Designing a minibinder for an Hpt domain

The surface our binder covers is mostly helical, with hydrophobic side chains lying among charged and small polar ones. It belongs to an Hpt domain-containing protein from Eisenbacteria bacterium.

Target sequence: MDQSNTLIDHSHLEDVSGGDREFEAELMQEFVGSTPRLISDLAQAIVVGDVKRVEISSHTIKGSCRSLGAVLMADPCFQIEKAAREGSLENAPELLQQVQQQFDALCHYIERTWNVKAA

The starting binder has 64 residues: MSPLTPSQRLAKRLLAKLDFLLMRAVSQGDEERIEQIRDAIEDIYDNPDDPDEAIEAAEELLRQ

In silico complex, binder last:
């Protein structure tokens, strides 16, 4: 089965973009260009135990994922965010590995499909 | 799947713009702006059937 069908919900993306391929490319370019820093910020916040920073960073990444229809990446971001609101980072390192794996897969798919380059 | 209303489609488009505005605010450490943007995003999610007031707030924030 083609993993790209589960990486991005294209029906949702169509709802956002109205089929405007240039707008989609702009969103994808911003996502691949900006998300590495936010993932790095999230990773650092987890290491130092800064629960508030973990919540903000994971929320922000989750929101961008949901706007693009990247539901598989959004889910571990949401789990990190939810646990951080409860004061727990116990599972955050393992969930962050899932975030990174999904982001890497998304970047490859996005670069091929919208012809954008990760920074 | 039912077609979105014009307001619902606009709300989804604004959410995408707000999410990326939020990425910038977080990168800048602008705590007040982070809260404003998160509130605007939540208002859209909280009003899925009647998003017009949340849309106006989002558009105002994006003009800044």
């Amino acid at each position: 089965m083609d993993q790209s069908n589960t990486l991005i919900d294209h029906s949702h993306l169509e709802d956002v973009s109205g089929g405007d391929r240039e707008f989609e490319a702009e969103l994808m370019q911003e996502f691949v260009g900006s998300t590495p820093r936010l993932i790095s910020d999230l990773a650092q916040a987890i290491v130092v135990g800064d629960v508030k920073r973990v919540e903000i960073s994971s929320h922000t990444i989750k929101g961008s994922c949901r706007s693009l229809g990247a539901v598989l990446m959004a889910d571990p971001c949401f789990q990190i965010e939810k646990a951080a609101r409860e004061g727990s980072l116990e599972n955050a390192p393992e969930l962050l590995q899932q975030v990174q794996q999904q982001f890497d897969a998304l970047c490859h798919y996005i670069e091929r499909t919208w012809n954008v380059k990760a920074a | 799947m039912s077609p979105l209303t014009p307001s619902q489609r606009l709300a989804k488009r604004l959410l995408a713009k707000l999410d990326f505005l939020l990425m910038r605010a977080v990168s800048q450490g602008d705590e007040e702006r982070i809260e404003q943007i998160r509130d605007a995003i939540e208002d859209i999610y909280d009003n899925p059937d009647d998003p017009d007031e949340a849309i106006e707030a989002a558009e105002e924030l994006l003009r800044q």

Every structure and outcome here is a computational prediction, and none comes from an assay. Each mutant is made from, and compared with, the best design so far, called the reference. Substitutions are always in the binder.

Problem. Leucine 22, in the binder's first helix, rests against the target's Thr60. What happens to predicted binding if we go with leucine 22 to serine?

Solution. It gets weaker, and the mutant cannot be placed reliably. A small polar serine probably covers the threonine poorly.

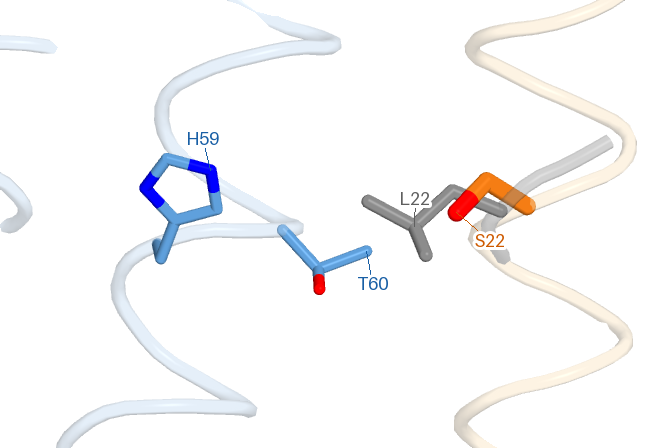
Leucine 22 to serine near target His59 and Thr60, with the old side chain gray, the new one orange and target residues blue. These views use one predicted model apiece and draw its polar contacts as dashes; the description keeps to bonds found in a majority of the models.

Problem. In the second helix, arginine 38 forms a salt bridge with target Glu55 and leans on His59, close to the like-charged Arg85. Tyrosine 45 grazes target Arg66. In which direction do arginine 38 to lysine and tyrosine 45 to phenylalanine together push predicted binding?

Solution. Downward. The phenylalanine settles against Arg66 and the lysine keeps His59, but the salt bridge goes, as does binder Asp19's contact with target Ser64. The lost bridge is a plausible cause, though the substitutions are not separated.

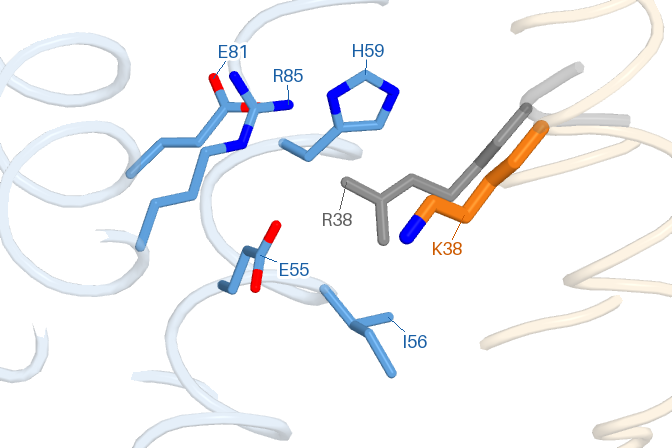
Arginine 38 to lysine, with target Glu55, His59 and Arg85.

Problem. Phenylalanine 20, in the first helix, nestles among target Leu27, Glu30, Phe31 and Ser64. Is the phenylalanine 20 to isoleucine mutant predicted to be a stronger or weaker binder than the reference?

Solution. Weaker, with no dependable placement. Isoleucine is hydrophobic too, but it is shorter and branches beside the backbone, so it may not reach far enough.

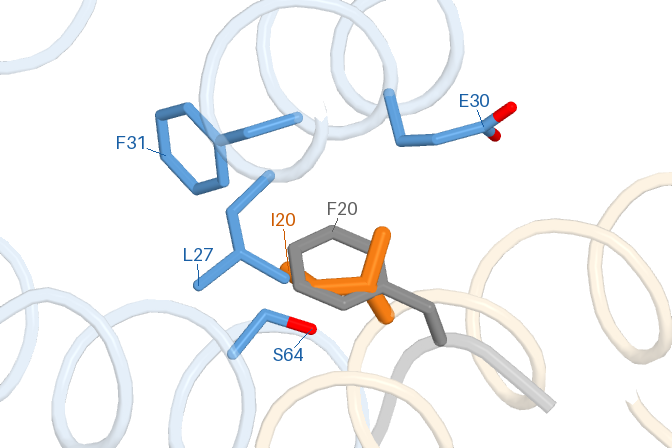
Phenylalanine 20 to isoleucine, with target Leu27, Glu30, Phe31 and Ser64.

Problem. Return to the leucine on target Thr60, and suppose we change leucine 22 to valine. Would we expect a poorer binder?

Solution. Yes, a poorer one, whose position is uncertain. Hydrophobicity alone seems insufficient, and leucine's length or its greater comfort in a helix may matter.

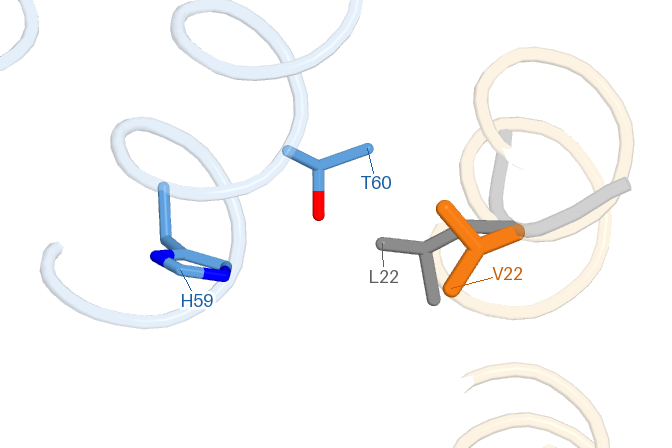
Leucine 22 to valine, with target His59 and Thr60.

Problem. Arginine 9, early in the first helix, hydrogen bonds to the backbone of target Asp15. Does arginine 9 to histidine improve predicted binding?

Solution. No, it is roughly neutral. Histidine keeps that bond and also lies against Asp15, so it appears to do the same job. The reference stays.

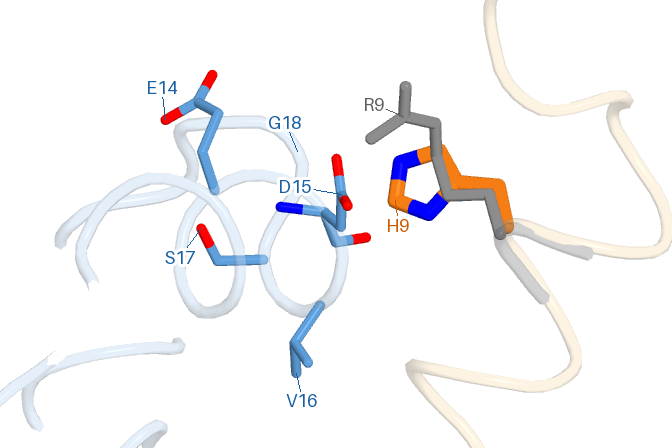
Arginine 9 to histidine, with target Glu14, Asp15 and Val16.

Problem. Methionine 1, in the opening loop, brushes target Asp15, while leucine 22 meets Thr60. What happens to modelled binding with methionine 1 to leucine plus leucine 22 to phenylalanine?

Solution. It gets much weaker, and no trustworthy arrangement emerges. An oversized ring at 22 is a reasonable suspect, but we cannot clear the other substitution.

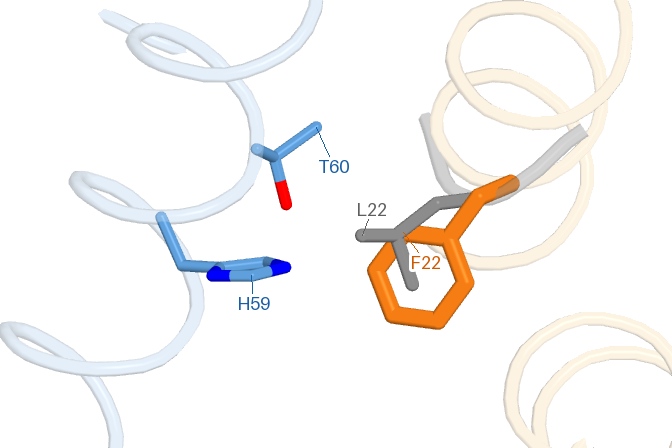
Leucine 22 to phenylalanine, with target His59 and Thr60.

Problem. Leucine 4, in that same loop, touches target Asp15, and alanine 16, in the first helix, touches target Leu27. Which way do leucine 4 to alanine and alanine 16 to glycine push predicted binding?

Solution. Downward, leaving the docking unclear. Both remove nonpolar surface, and glycine tends to loosen helices, so either could be responsible.

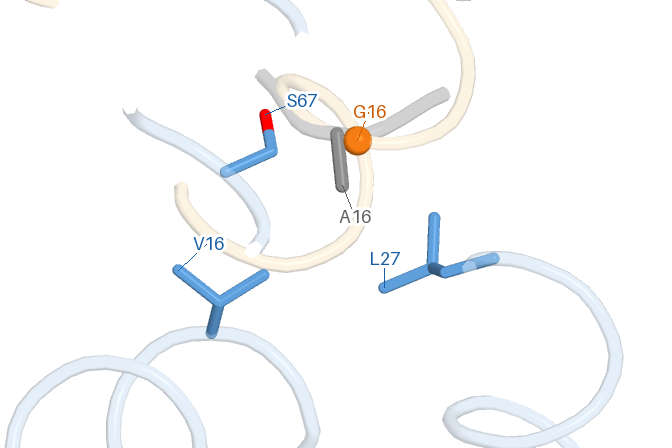
Alanine 16 to glycine, with target Val16, Leu27 and Ser67.

Problem. Arginine 13, in the first helix, hydrogen bonds to the target backbone at Val16 and Ser17, pairs with Asp20 and lies against Phe23. Arginine 38 pairs with target Glu55. With arginine 13 to glutamate and arginine 38 to glutamine, do we expect a stronger or weaker binder?

Solution. Far weaker, and it cannot be positioned with confidence. Neither replacement can form a salt bridge to an acid, and glutamate may repel Asp20. Their separate shares are unknown.

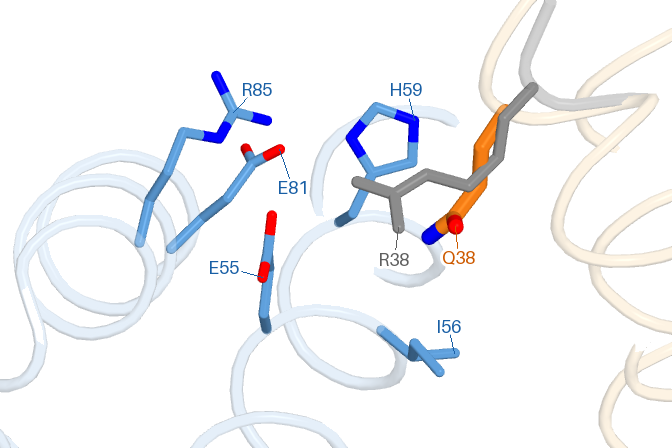
Arginine 38 to glutamine, with target Glu55, His59 and Arg85.

Problem. Leucine 15 skims target Ser67, and its neighbor alanine 16 touches target Leu27. Suppose we make leucine 15 to phenylalanine and alanine 16 to asparagine. Would the predicted binder be poorer?

Solution. Yes, much poorer, with no reliable fit. Asparagine may be too large or polar beside Leu27, or the new ring may get in the way.

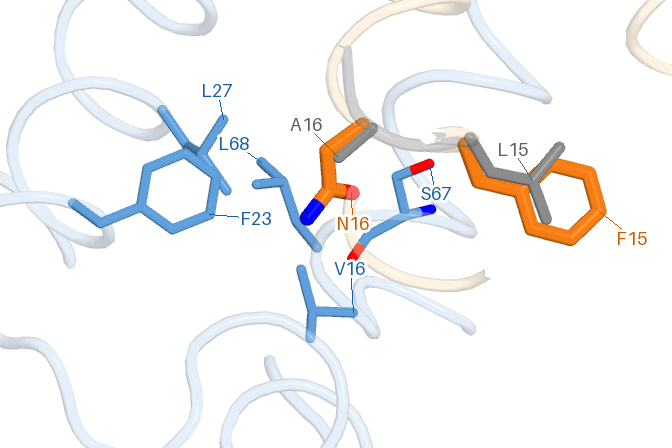
Leucine 15 to phenylalanine and alanine 16 to asparagine, laid onto the earlier design's pose, with target Phe23, Leu27 and Ser67.

Problem. Lysine 12, in the first helix, hydrogen bonds to target His12 and lies across Asp15 and Val16. Does lysine 12 to leucine improve computed binding?

Solution. Yes. Leucine gives up the hydrogen bond but keeps Asp15 and Val16. Nonpolar cover for the valine is probably worth more than an exposed bond that water can replace. This mutant becomes the reference, and Leu12 is carried forward.

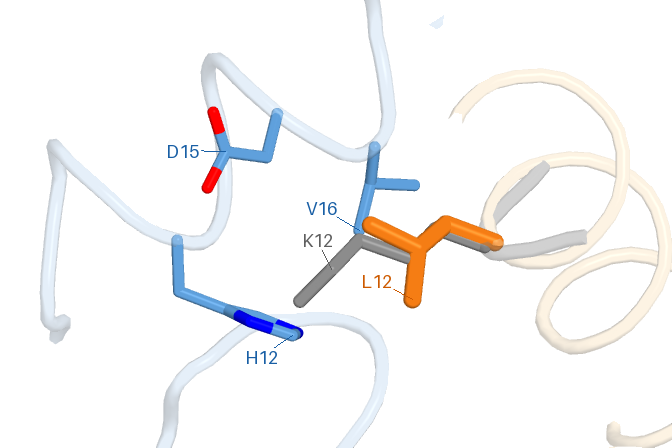
Lysine 12 to leucine, with target His12, Asp15 and Val16.

Problem. Arginine 38 still engages target Glu55 and His59, near Arg85. What happens to predicted binding if we go with arginine 38 to alanine?

Solution. It gets much weaker. Alanine makes no lasting contact with the target. The arginine's interactions apparently outweigh any repulsion from Arg85.

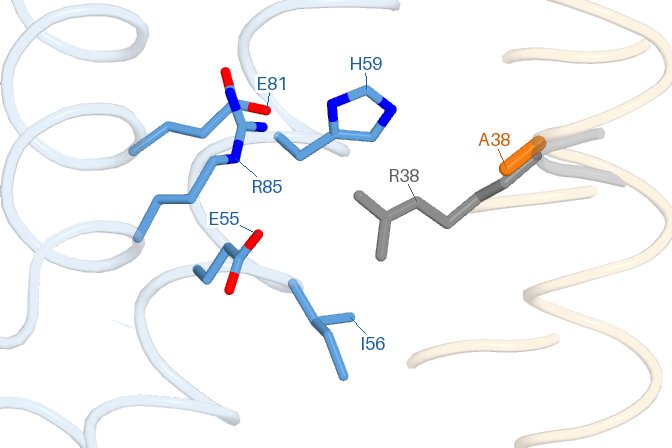
Arginine 38 to alanine, with target Glu55, His59 and Arg85.

Problem. Take the same arginine, with its grip on target Glu55 and His59. In which direction does arginine 38 to valine push modelled binding?

Solution. Steeply downward. Valine only grazes His59 and offers Glu55 no charge. Since lysine also misses the bridge, the site seems to call for arginine's reach and broad charged tip.

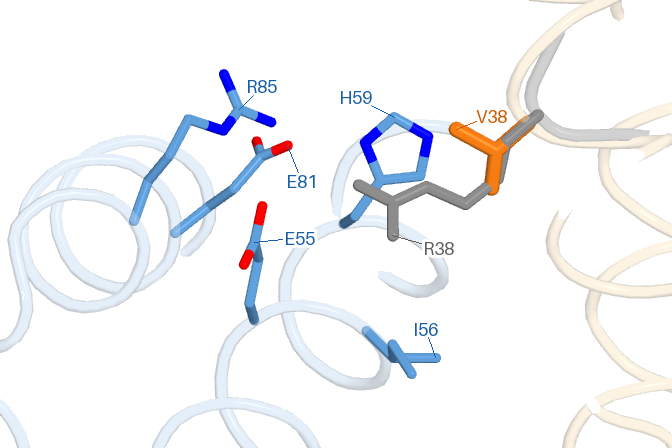
Arginine 38 to valine, with target Glu55, His59 and Arg85.

Problem. Aspartate 19, midway along the first helix, sits against target Gly63 and Ser64 and hydrogen bonds to Ser67. Is the aspartate 19 to leucine mutant computed to bind more strongly or more weakly?

Solution. Far more weakly. Leucine touches target Leu27, Ser64, Ser67 and Leu68, but the hydrogen bond is gone and the binder shifts. Binder Ala16 trades target Leu27 for Val16 and Phe23, and binder Met23 gains target Glu30, while binder Arg13 loses target Asp20 and Phe23. The aspartate probably helps hold the helix in register.

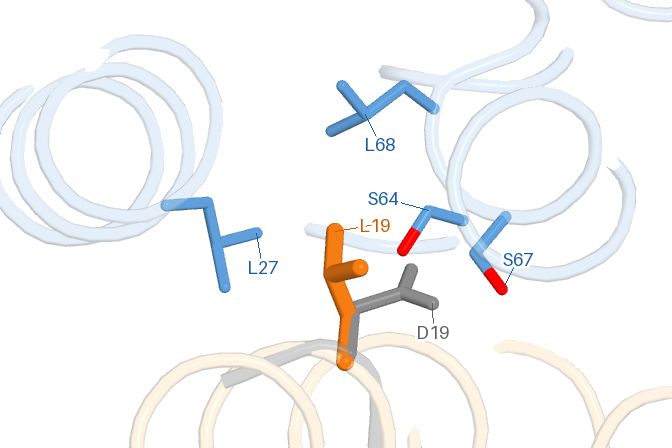
Aspartate 19 to leucine, with the old binder laid onto the new pose, beside target Leu27, Ser64, Ser67 and Leu68.

Problem. Consider again the leucine covering target Thr60, and suppose we make leucine 22 to lysine. Would we expect a poorer binder?

Solution. Yes, much poorer. Lysine hydrogen bonds to target His59 instead. Binder Phe20 and Met23 gain target Leu68 and Ser64 respectively, but binder Asp19 loses Ser64, and binder Arg38 loses Glu55 and His59. The lysine may displace that arginine. Across the replacements tried, leucine's nonpolar shape seems to suit this spot best.

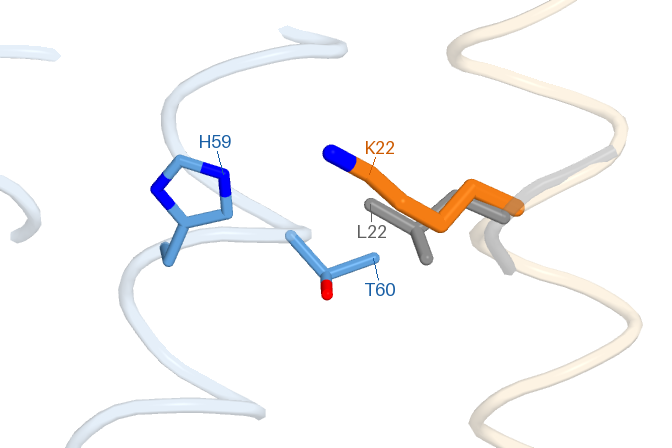
Leucine 22 to lysine, with target His59 and Thr60.

Problem. Lysine 17, in the first helix, lies against target Phe23. Does lysine 17 to alanine improve predicted binding?

Solution. No, it makes it worse. Alanine keeps no consistent hold on the target. Lysine's long hydrocarbon stem probably supplies useful cover for the ring.

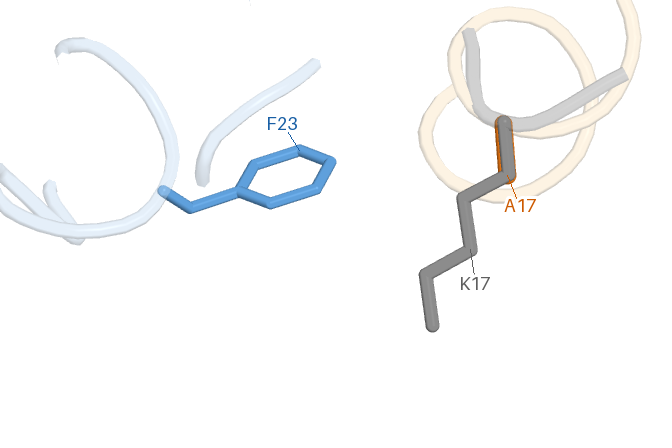
Lysine 17 to alanine, with target Phe23.

Problem. Leucine 15 lightly meets target Ser67, and alanine 16 faces target Leu27. What happens to computed binding with leucine 15 to phenylalanine and alanine 16 to leucine?

Solution. It gets much weaker, and the placement is unreliable. Position 16 may have little spare room, but both larger residues tried there come with Phe15, which could itself be the trouble.

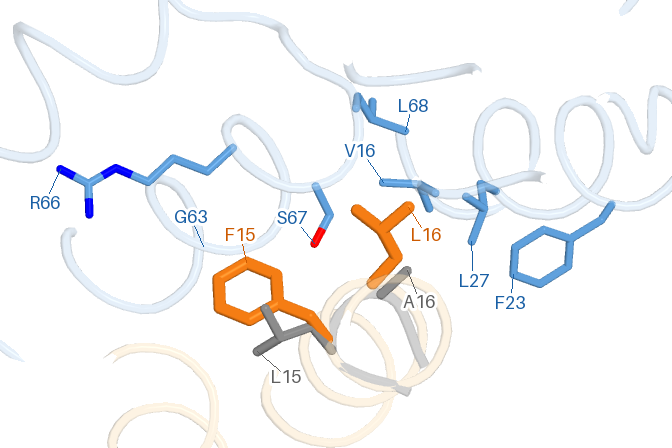
Leucine 15 to phenylalanine and alanine 16 to leucine, laid onto the earlier design's pose, with target Phe23, Leu27, Ser67 and Leu68.

Problem. Serine 27, late in the first helix, has a backbone hydrogen bond with target Arg37. In which direction does serine 27 to isoleucine push predicted binding?

Solution. Upward. Isoleucine lies against target Arg37 and Leu38, and binder Phe20 now reaches target Leu68. The gain likely comes from extending the hydrophobic interface. Ile27 joins Leu12 in the new reference.

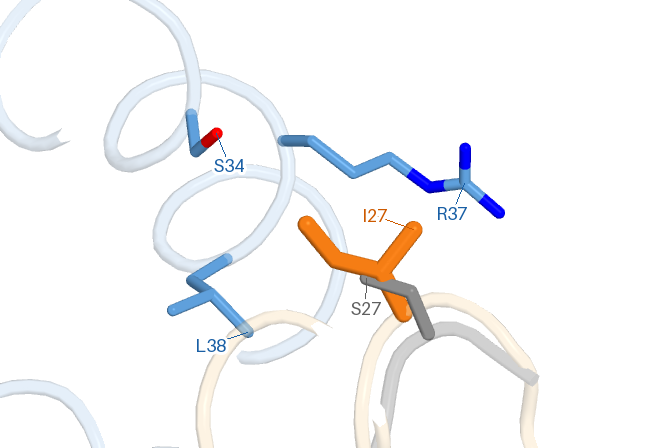
Serine 27 to isoleucine, with target Ser34, Arg37 and Leu38.

Problem. Leucine 15 just reaches target Ser67, while phenylalanine 20 contacts target Leu27, Glu30, Phe31, Ser64 and Leu68. With leucine 15 to lysine and phenylalanine 20 to methionine, is the predicted binder stronger or weaker?

Solution. Stronger. Lysine hydrogen bonds to Ser67, methionine keeps all the ring's partners, and binder Arg24 now also rests against target Glu30. Flexible methionine may have the reach that isoleucine lacks, but neither substitution can be credited alone. Both are kept.

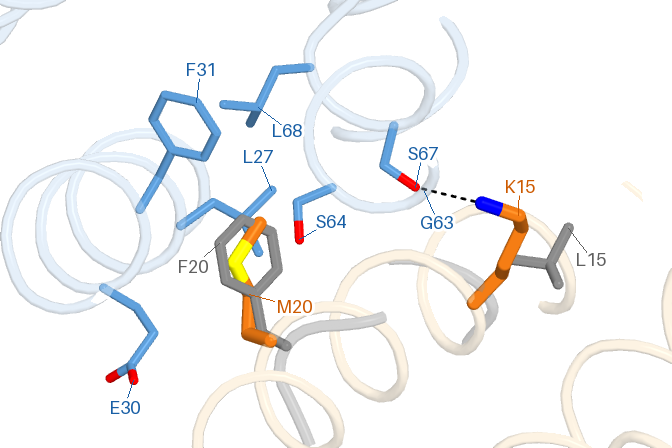
Leucine 15 to lysine and phenylalanine 20 to methionine, with target Leu27, Glu30, Phe31, Ser64, Ser67 and Leu68.

That mutant is the best overall, carrying Leu12, Lys15, Met20 and Ile27. Its interface is modelled with confidence, and it is predicted to bind far better than the start.

Final sequence: MSPLTPSQRLALRLKAKLDMLLMRAVIQGDEERIEQIRDAIEDIYDNPDDPDEAIEAAEELLRQ

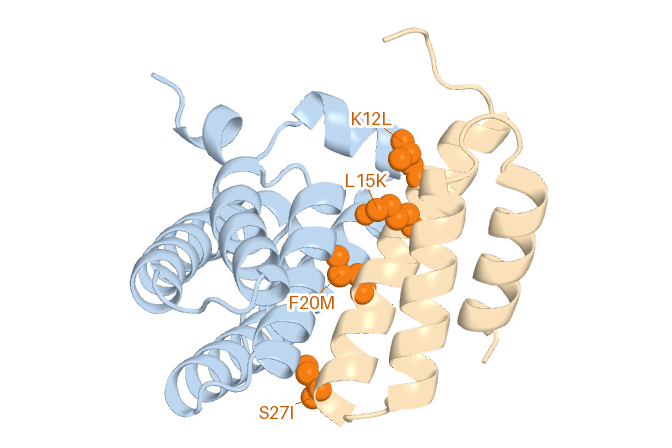
The whole final complex, with the target pale blue, the binder pale orange and the side chains that differ from the start as orange spheres.

So what does this target want? The predictions favor a helix with a nonpolar face: binder Leu12 over target Val16, a long side chain at 20 reaching target Leu27 and Phe31, Leu22 on target Thr60, and Ile27 against target Arg37 and Leu38. Binder Met23 and Val26 also cover target Leu38 and Thr60, though neither is varied here.

Around that face, they favor binder Asp19 bonded to target Ser67, Lys17 against target Phe23, and Arg38 paired with target Glu55. Binder Arg13 opposite target Asp20, a small Ala16 and a polar Lys15 also look worth keeping, on evidence from double substitutions only. Position 9 accepts arginine or histidine.

The predictions argue against shortening 17 or 38, replacing Leu22, putting isoleucine at 20, or trading Asp19 for a hydrophobic residue. New contacts appear to help most when the existing ones that position the binder stay in place.